Target, the phage tail tube protein from Enterobacterales: MSGNKHQGTATIRVNGQEYATLEGATFSPSGFEREVVKGAKVYGYREKPREATLDCKFPAGGEGSPAADEINTWTAVTIEFVADTGEVHMMTKAWSSEPASLDGGGDISAKFASATSTRVQ

Starting antibody Fv, with VH and VL each numbered sequentially: VH: QVQLVQSGAEVKKPGSSVKVSCKASGYTHDGYTISWVRQAPGQGLEYLGYIYMYNGKANYNDKFKGRVTITADKSTSTAYMELSSLRSEDTAVYYCAREDNLDYDGLLDVWGQGTMVTVSS VL: DVVMTQSPLSLPVTLGQPASISCRSSQSLTTRYGVIFLYWFQQRPGQSPRRLIYKGSNRDSGVPDRFSGSGSGTDFTLKISRVEAEDVGVYYCMQYLYAPETFGQGTKLEIK

Here is the predicted structure of the unmutated complex.
């Protein structure tokens, strides 16, 4: 698996609201992985879709941030990720992929996945 | 080249269920989403939900959650939408449409021919 | 849910004349980076919807150049420069920025 990870910030849109992440979010775009085709011998490969992923944080508490239990209900959100390099990537129909958690610094850690991502800038 | 072919029209009684199929052809991979949209007579379009064909993950418009089930059979490239506890207001044409998850602009660009479901006593 | 409001709902047009359809959203569909999540569909009588315009202004392959989309933020327009008989049908705008996807109520274009 080759990494194509980007660092940046994201905006998550759901239920008519938008939420900004803290800086340092990590985005991995969608693509394909090669998967070995097995039988009596290994004779080839087939492509397997690789999901896009976002690992991010929100500031805990108050305005403009979602609660952890709210994040855990999100099954179809739109994510706009902006890399530190200026690239813009979209994840559509993204879902919360792991339970969100509150860290000791008061930040909410969240992870998202989607079937696809598209670079739009 | 890419086509979505749906199952035929159905007449159902209130309280029963209906299962509509949508067979995709012309694809060389399973990295696409099948969305379901309905249209009551003389009305506009209403989104029901979708399924990602590669992993069978489905998501639903909350309005229909609990009554709609969307499934996929990857071996036949066929998605299914089942609506239960039918009411007369569920009388509509039900469409499937695709998003090619590997195409920058592949949102709802191919539609099935529609399946008329009539719910009457 | 994002509310999509079209006007007019009924649009009689003389052959060869222009037509214009407005779509207004309850939330901005243009991101801070200029990406537009507004789409236009055409539904001819007795047919399935067909996508015409994606991401605000991009015509799909096979869509005649007399169709154009424009607008940003909350206000969008579909224009037909010269209406032809084959353009009869209902036109829908749709947003995809906020789940769930939502459609306008439709604009019925007729030849008068």
């Amino acid at each position: 698996m080759s990494g194509n990870k980007h660092q940046g910030t994201a905006t998550i849109r759901v239920n008519g609201q938008e939420y900004a992440t803290l800086e340092g979010a990590t985005f991995s775009p969608s693509g394909f992985e090669r998967e070995v085709v097995k039988g009596a011998k290994v004779y080839g490969y087939r492509e397997k879709p690789r999901e896009a992923t976002l690992d991010c944080k929100f500031p805990a508490g108050g305005e403009g941030s979602p609660a952890a239990d709210e994040i855990n209900t999100w099954t179809a959100v739109t994510i706009e990720f902006v890399a530190d390099t200026g690239e813009v990537h979209m994840m559509t129909k993204a879902w919360s992929s792991e339970p969100a958690s509150l860290d000791g610094g008061g930040d909410i850690s969240a992870k998202f996945a989607s079937a696809t991502s598209t670079r739009v800038q | 080249q890419v086509q979505l072919v749906q199952s035929g029209a159905e007449v159902k009684k209130p309280g029963s269920s209906v299962k509509v199929s949508c067979k995709a052809s012309g694809y060389t991979h399973d990295g696409y989403t099948i969305s379901w949209v309905r249209q009551a007579p003389g009305q506009g379009l209403e989104y029901l939900g979708y399924i990602y064909m590669y992993n069978g993950k489905a998501n639903y418009n909350d309005k229909f959650k609990g009554r709609v089930t969307i499934t996929a059979d990857k071996s036949t490239s066929t998605a299914y939408m089942e609506l239960s506890s039918l009411r007369s207001e569920d009388t509509a044409v039900y469409y499937c449409a695709r998003e090619d998850n590997l195409d920058y602009d592949g949102l709802l660009d191919v539609w099935g021919q529609g399946t008329m479901v009539t719910v009457s006593s | 849910d994002v509310v999509m409001t079209q006007s007019p709902l009924s649009l009689p047009v003389t052959l060869g004349q222009p037509a214009s359809i407005s779509c207004r959203s309850s939330q901005s569909l243009t991101t801070r980076y200029g990406v537009i999540f507004l789409y236009w569909f055409q539904q001819r009588p007795g047919q399935s919807p067909r996508r015409l315009i994606y991401k605000g202004s991009n015509r799909d392959s096979g869509v005649p150049d007399r169709f154009s989309g424009s607008g940003s933020g909350t206000d969008f327009t579909l224009k037909i420069s010269r209406v032809e008989a084959e353009d009869v049908g209902v036109y829908y705008c749709m947003q995809y920025l906020y789940a769930p996807e939502t459609f306008g109520q439709g604009t019925k274009l007729e030849i008068k």

All structures and binding outcomes here are computed predictions, and none comes from an assay.

## Candidate 1

Could you say whether VH Y104->S is a favourable swap for binding the target?

Prediction: Neutral, neither favourable nor harmful. In CDR-H3, tyrosine lies against target T118 and V120, while serine reaches only T118. The ring's extra reach appears dispensable. The starting design remains the parent sequence.

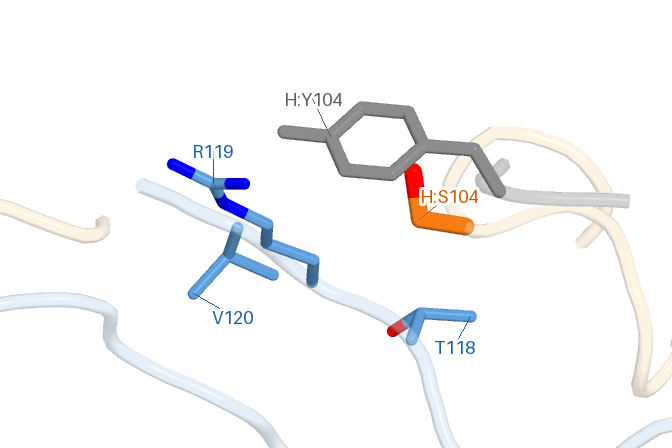
VH Y104->S beside target T118, R119 and V120, with the old side chain gray, the new one orange and target residues blue. Dashes in these pictures mark polar contacts in a single prediction; some don't hold up in repeat predictions, and the text doesn't count them.

## Candidate 2

True or false: VH K57->R strengthens binding to the target.

Prediction: True, binding improves greatly. Both side chains rest against target W95 from CDR-H2, so the partner and the positive charge are unchanged. Arginine's flat guanidinium group may stack on the tryptophan ring better than lysine's compact tip. This becomes the parent sequence.

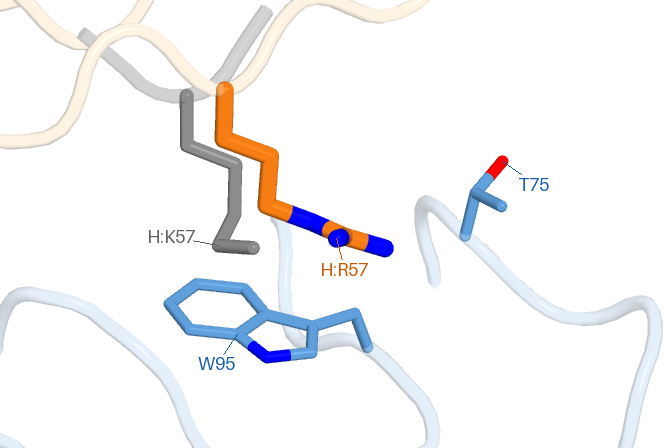
VH K57->R beside target T75 and W95.

## Candidate 3

Does VH R57->K with VL L97->V strengthen, weaken or preserve binding?

Prediction: Weakens it, by this estimate. Lysine still meets target W95. In CDR-L3, valine keeps leucine's backbone hydrogen bond to target T78 but loses its contact with target R13. Undoing the arginine probably contributes, though valine's share is not isolated. Neither swap is kept.

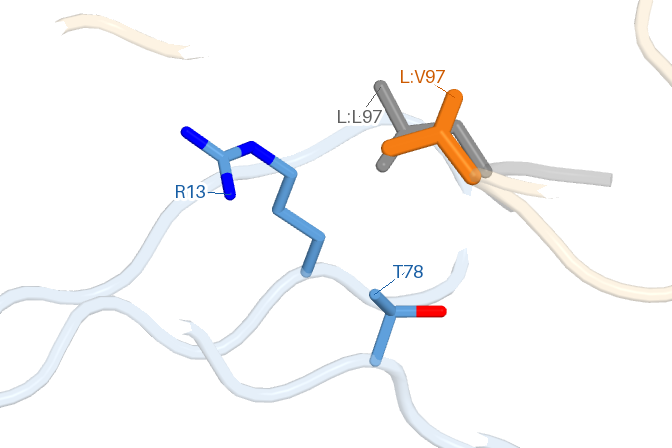
VL L97->V beside target R13 and T78.

## Candidate 4

Is VH N59->D with VL A99->V a favourable change for binding?

Prediction: No, unfavourable. Aspartate in CDR-H2 retains the hydrogen bond to target T75 but loses asparagine's packing there. Valine in CDR-L3 touches target A76, as alanine does. A negative charge may suit this target loop poorly, but either swap could be responsible. The parent sequence stands.

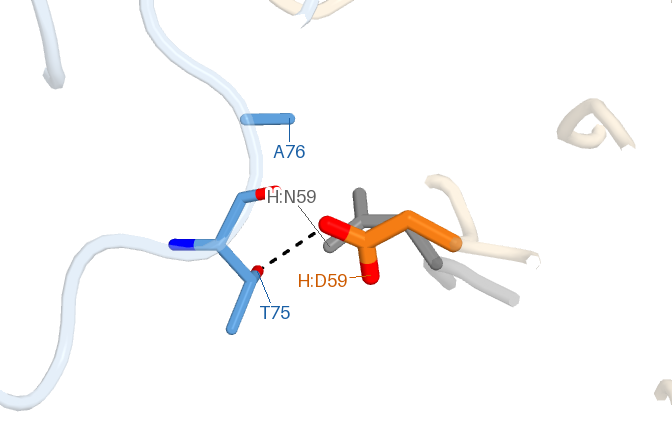
VH N59->D beside target T75 and A76.

## Candidate 5

True or false: VH R57->I strengthens binding.

Prediction: False; binding gets much weaker. Isoleucine still touches target W95, so hydrophobic contact alone seems insufficient. Its short, branched shape probably cannot replace arginine's flat face against the ring. Arginine stays.

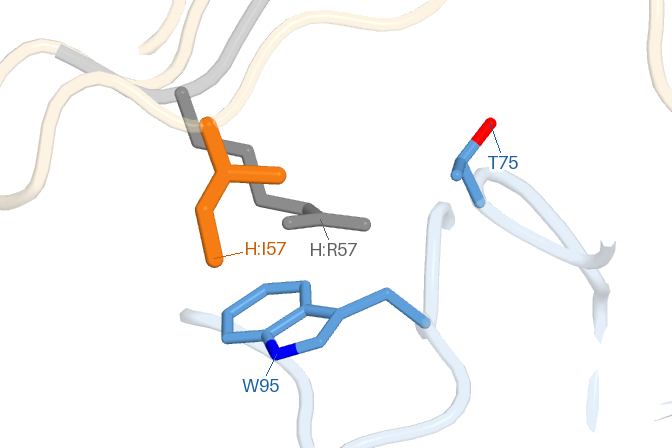
VH R57->I beside target T75 and W95.

## Candidate 6

What is your best estimate for VH R57->L with VL Y33->F: stronger, weaker or preserved binding?

Prediction: Much weaker. In the parent sequence, arginine meets target W95, and the CDR-L1 tyrosine covers target E80, V82 and V88. The candidate cannot be placed reliably on the target, so its contacts are unknown. Losing arginine is a plausible cause, but the lost hydroxyl is not tested alone. Both swaps are dropped.

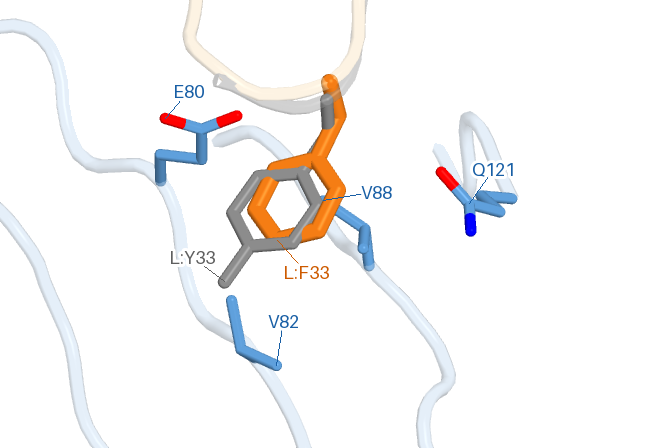
VL Y33->F with target E80, V82, V88 and Q121.

## Candidate 7

Could you say whether VH L102->R is favourable for binding?

Prediction: Yes, favourable. Leucine in CDR-H3 lies against target F32. Arginine keeps that contact and adds a salt bridge to E47 on a target strand. A long chain with a positive tip seems well matched to an aromatic ring with an acid nearby. The swap joins the parent sequence.

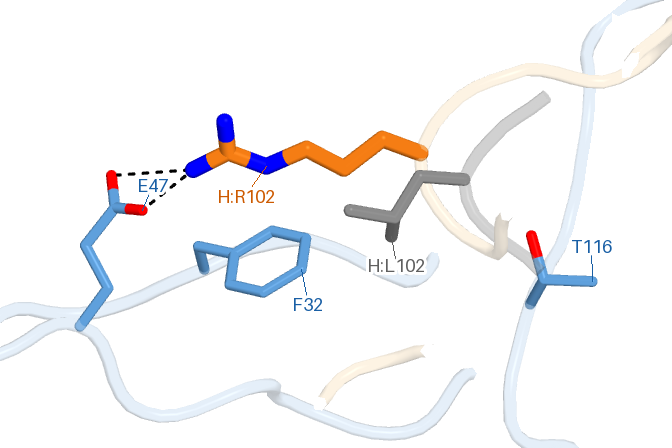
VH L102->R beside target F32, E47 and T116.

## Candidate 8

True or false: VL Y96->I strengthens binding.

Prediction: False; binding is essentially unchanged. The CDR-L3 tyrosine sits against target T92, whereas isoleucine only grazes target T78. This suggests that the ring contributes little overall. The swap is not kept.

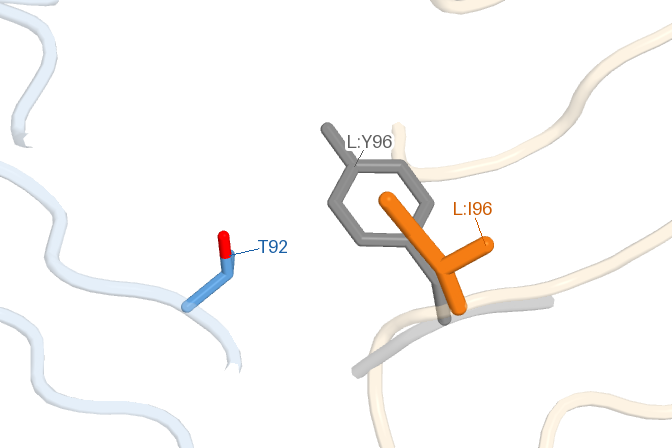
VL Y96->I beside target T92.

## Candidate 9

Would you expect VL Y98->Q to strengthen, weaken or preserve binding?

Prediction: Preserve it, by this estimate. Tyrosine in CDR-L3 spreads over target R13, V14 and G16, while glutamine merely brushes target N15 and G16. The contacts do not explain why this loss is tolerated. The parent sequence stands.

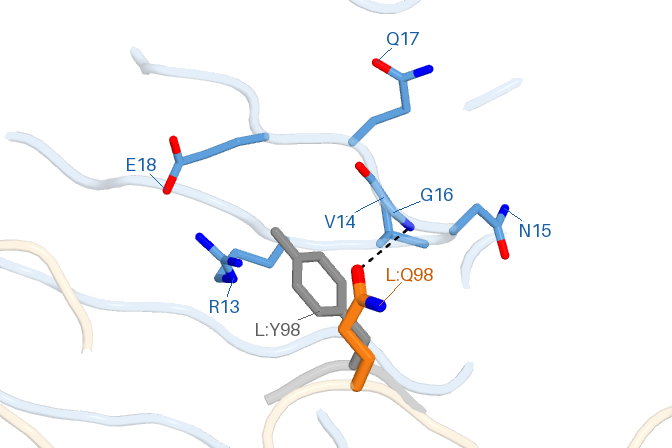
VL Y98->Q beside target R13 through E18.

## Candidate 10

Is VH Y104->E a favourable swap for binding?

Prediction: Neutral, neither helpful nor harmful. Tyrosine now touches target M90 and T118. Glutamate loses M90 but stays against T118 and hydrogen bonds to it through its own backbone. As with serine, the side chain's identity seems to matter little. Tyrosine stays.

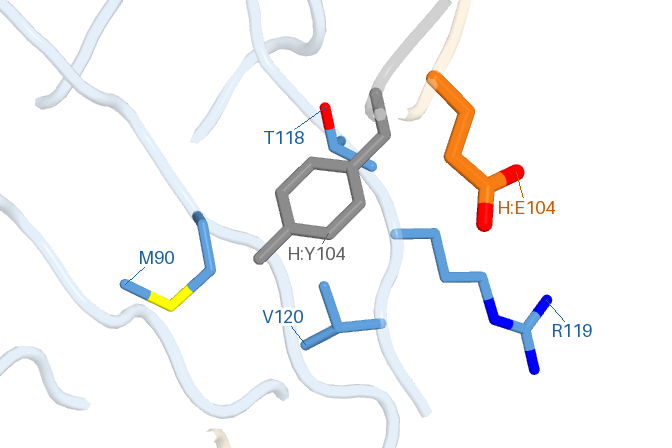
VH Y104->E beside target M90, T118 and V120.

## Candidate 11

True or false: VL Y33->I with VL F37->Y strengthens binding.

Prediction: False; binding stays about the same. Both sit in CDR-L1. Isoleucine preserves the contacts with target E80, V82, V88 and Q121. The new tyrosine keeps target T78 and M90 and adds a hydrogen bond to E80, which may only repay the cost of shedding water. Neither swap is kept.

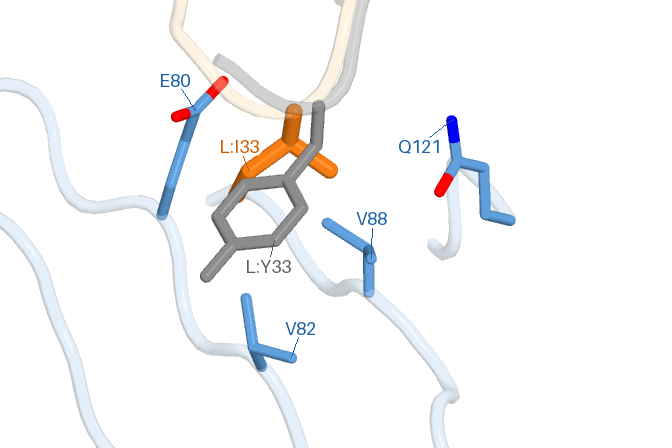
VL Y33->I beside target E80, V82, V88 and Q121.

## Candidate 12

Does VL F37->L strengthen, weaken or preserve binding?

Prediction: Preserves it, by this estimate. Leucine scarcely reaches target T78 and M90, where phenylalanine fits closely. Nearby VL V35 gains contact with M90, which may compensate. The parent sequence is unchanged.

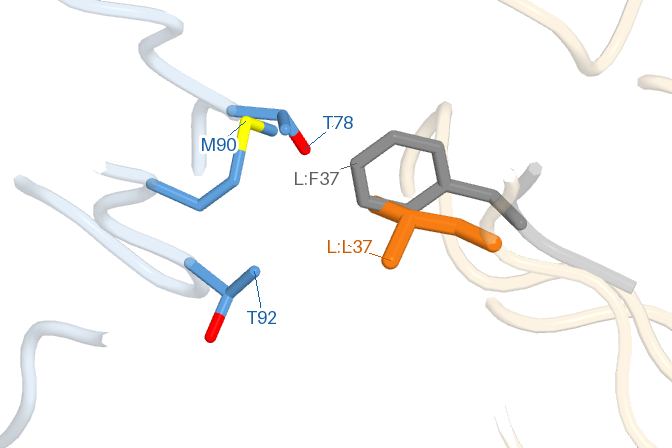
VL F37->L beside target T78, M90 and T92.

## Candidate 13

Could you say whether VL T31->H is favourable for binding?

Prediction: No, unfavourable. Histidine in CDR-L1 keeps threonine's hydrogen bond to target E80 but loses contact with target R13. Nearby VL Y33 also loses its packing against E80 and its backbone hydrogen bond to target Q121, suggesting a less comfortable fit for the loop. Threonine stays.

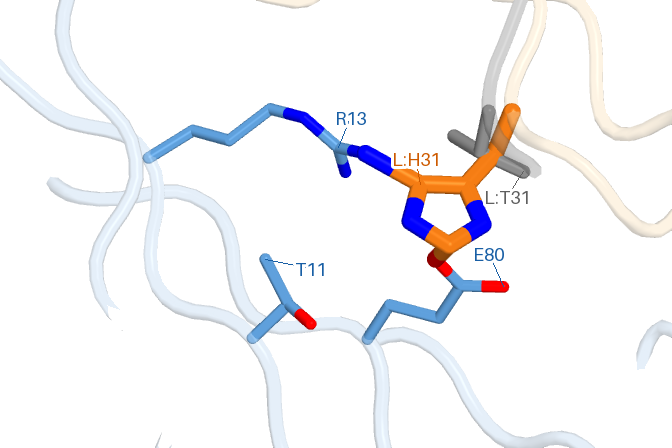
VL T31->H beside target T11, R13 and E80.

## Candidate 14

True or false: VL T31->W with VL A99->F strengthens binding.

Prediction: False; binding is essentially unchanged. Tryptophan keeps target R13 and the hydrogen bond to target E80, and also reaches T78 and M90. Phenylalanine touches target A76, like alanine. Bulk alone therefore seems not to explain histidine's result, though these paired swaps could offset each other. Neither is carried forward.

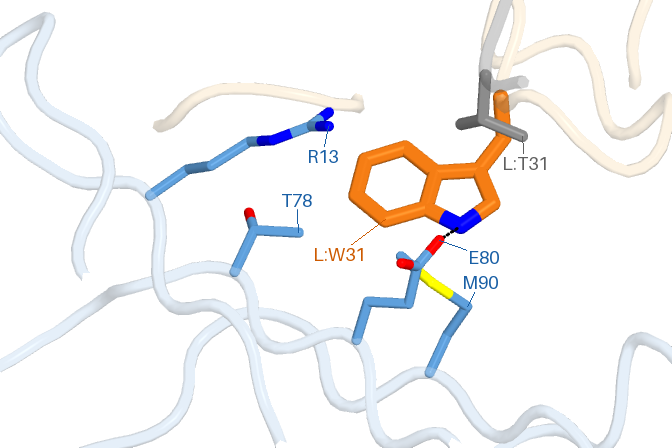
VL T31->W beside target R13, T78, E80 and M90, with the old binder laid onto the new pose.

## Candidate 15

What is your best estimate for VH N59->T: stronger, weaker or preserved binding?

Prediction: Preserved. Threonine gives up asparagine's hydrogen bond to target T75 and only skims T75 and A76. That bond appears dispensable, at least with a small, uncharged replacement. The parent sequence stands.

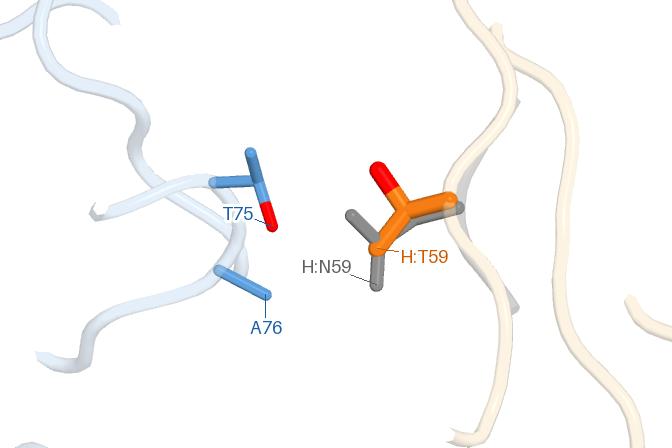
VH N59->T beside target T75 and A76.

## Candidate 16

Is VH R57->Y a favourable swap for binding?

Prediction: Neutral, neither favourable nor harmful. Like arginine in this parent sequence, tyrosine lies against target W95 and hydrogen bonds to the backbone of target T75. Given the lysine and isoleucine results, a flat group with a polar end seems more important than positive charge. Arginine stays.

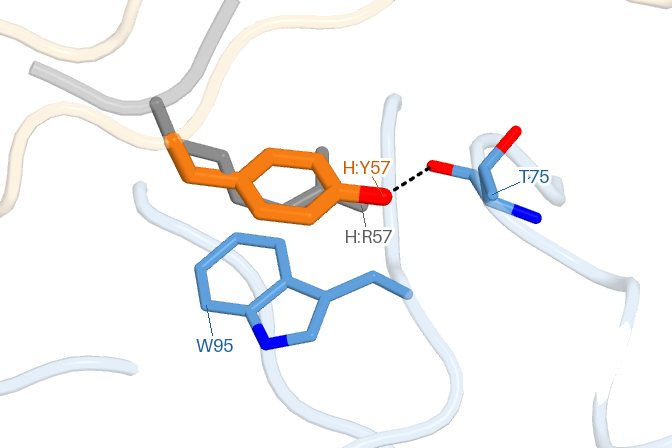
VH R57->Y beside target T75 and W95.

## Candidate 17

True or false: VH Y52->I with VL Y96->S strengthens binding.

Prediction: True, binding improves. In CDR-H2, isoleucine trades tyrosine's contact with target A115 for one with target W95. Serine leaves target T92 and only grazes target T78. Meanwhile, VH Y54 takes over the hydrogen bond to target E51 from VH N55. More hydrophobic cover for W95 may help, but neither swap is tested alone. Both are kept.

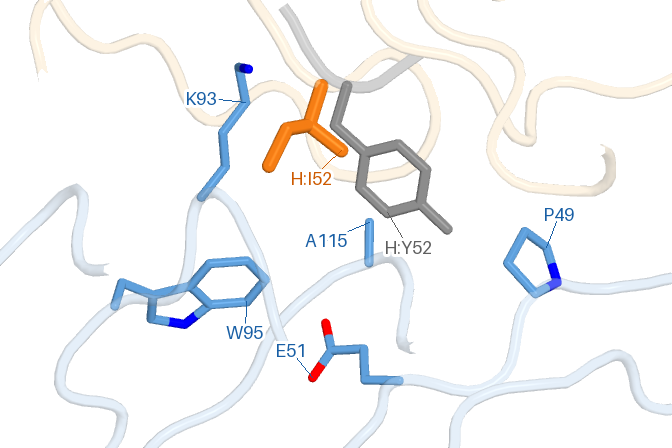
VH Y52->I beside target E51, K93, W95 and A115.

## What the target wants

Candidate 17 is the best design overall, predicted to bind far better than the start. It carries VH Y52->I, VH K57->R, VH L102->R and VL Y96->S.

Final sequence: VH: QVQLVQSGAEVKKPGSSVKVSCKASGYTHDGYTISWVRQAPGQGLEYLGYIIMYNGRANYNDKFKGRVTITADKSTSTAYMELSSLRSEDTAVYYCAREDNRDYDGLLDVWGQGTMVTVSS VL: DVVMTQSPLSLPVTLGQPASISCRSSQSLTTRYGVIFLYWFQQRPGQSPRRLIYKGSNRDSGVPDRFSGSGSGTDFTLKISRVEAEDVGVYYCMQSLYAPETFGQGTKLEIK

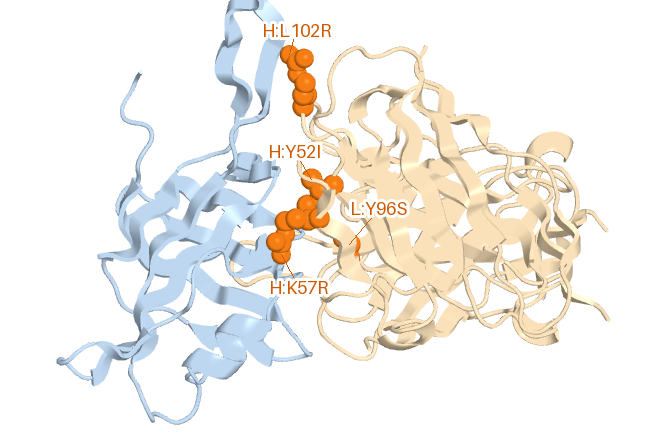
The final complex, with the target pale blue, the binder pale orange and side chains that differ from the start as orange spheres.

The predictions most clearly favour a flat, polar-ended side chain at VH 57, arginine or tyrosine, against target W95. They also favour arginine at VH 102, where it meets both target F32 and E47, and the pairing of VH I52 with VL S96.

In the modelled interface, VH E99 and VL E101 form salt bridges with target K93, while the backbones of VH N101 and VL L97 hydrogen bond to target T116 and T78, respectively. No swap isolates the value of these bonds. VL 31 appears best served by a residue that touches target R13 while hydrogen bonding to E80. VH 104, VL 37 and VL 98 tolerate the replacements tried.

The predictions argue against lysine or branched aliphatic residues at VH 57, histidine at VL 31, and the combination of VH D59 with VL V99.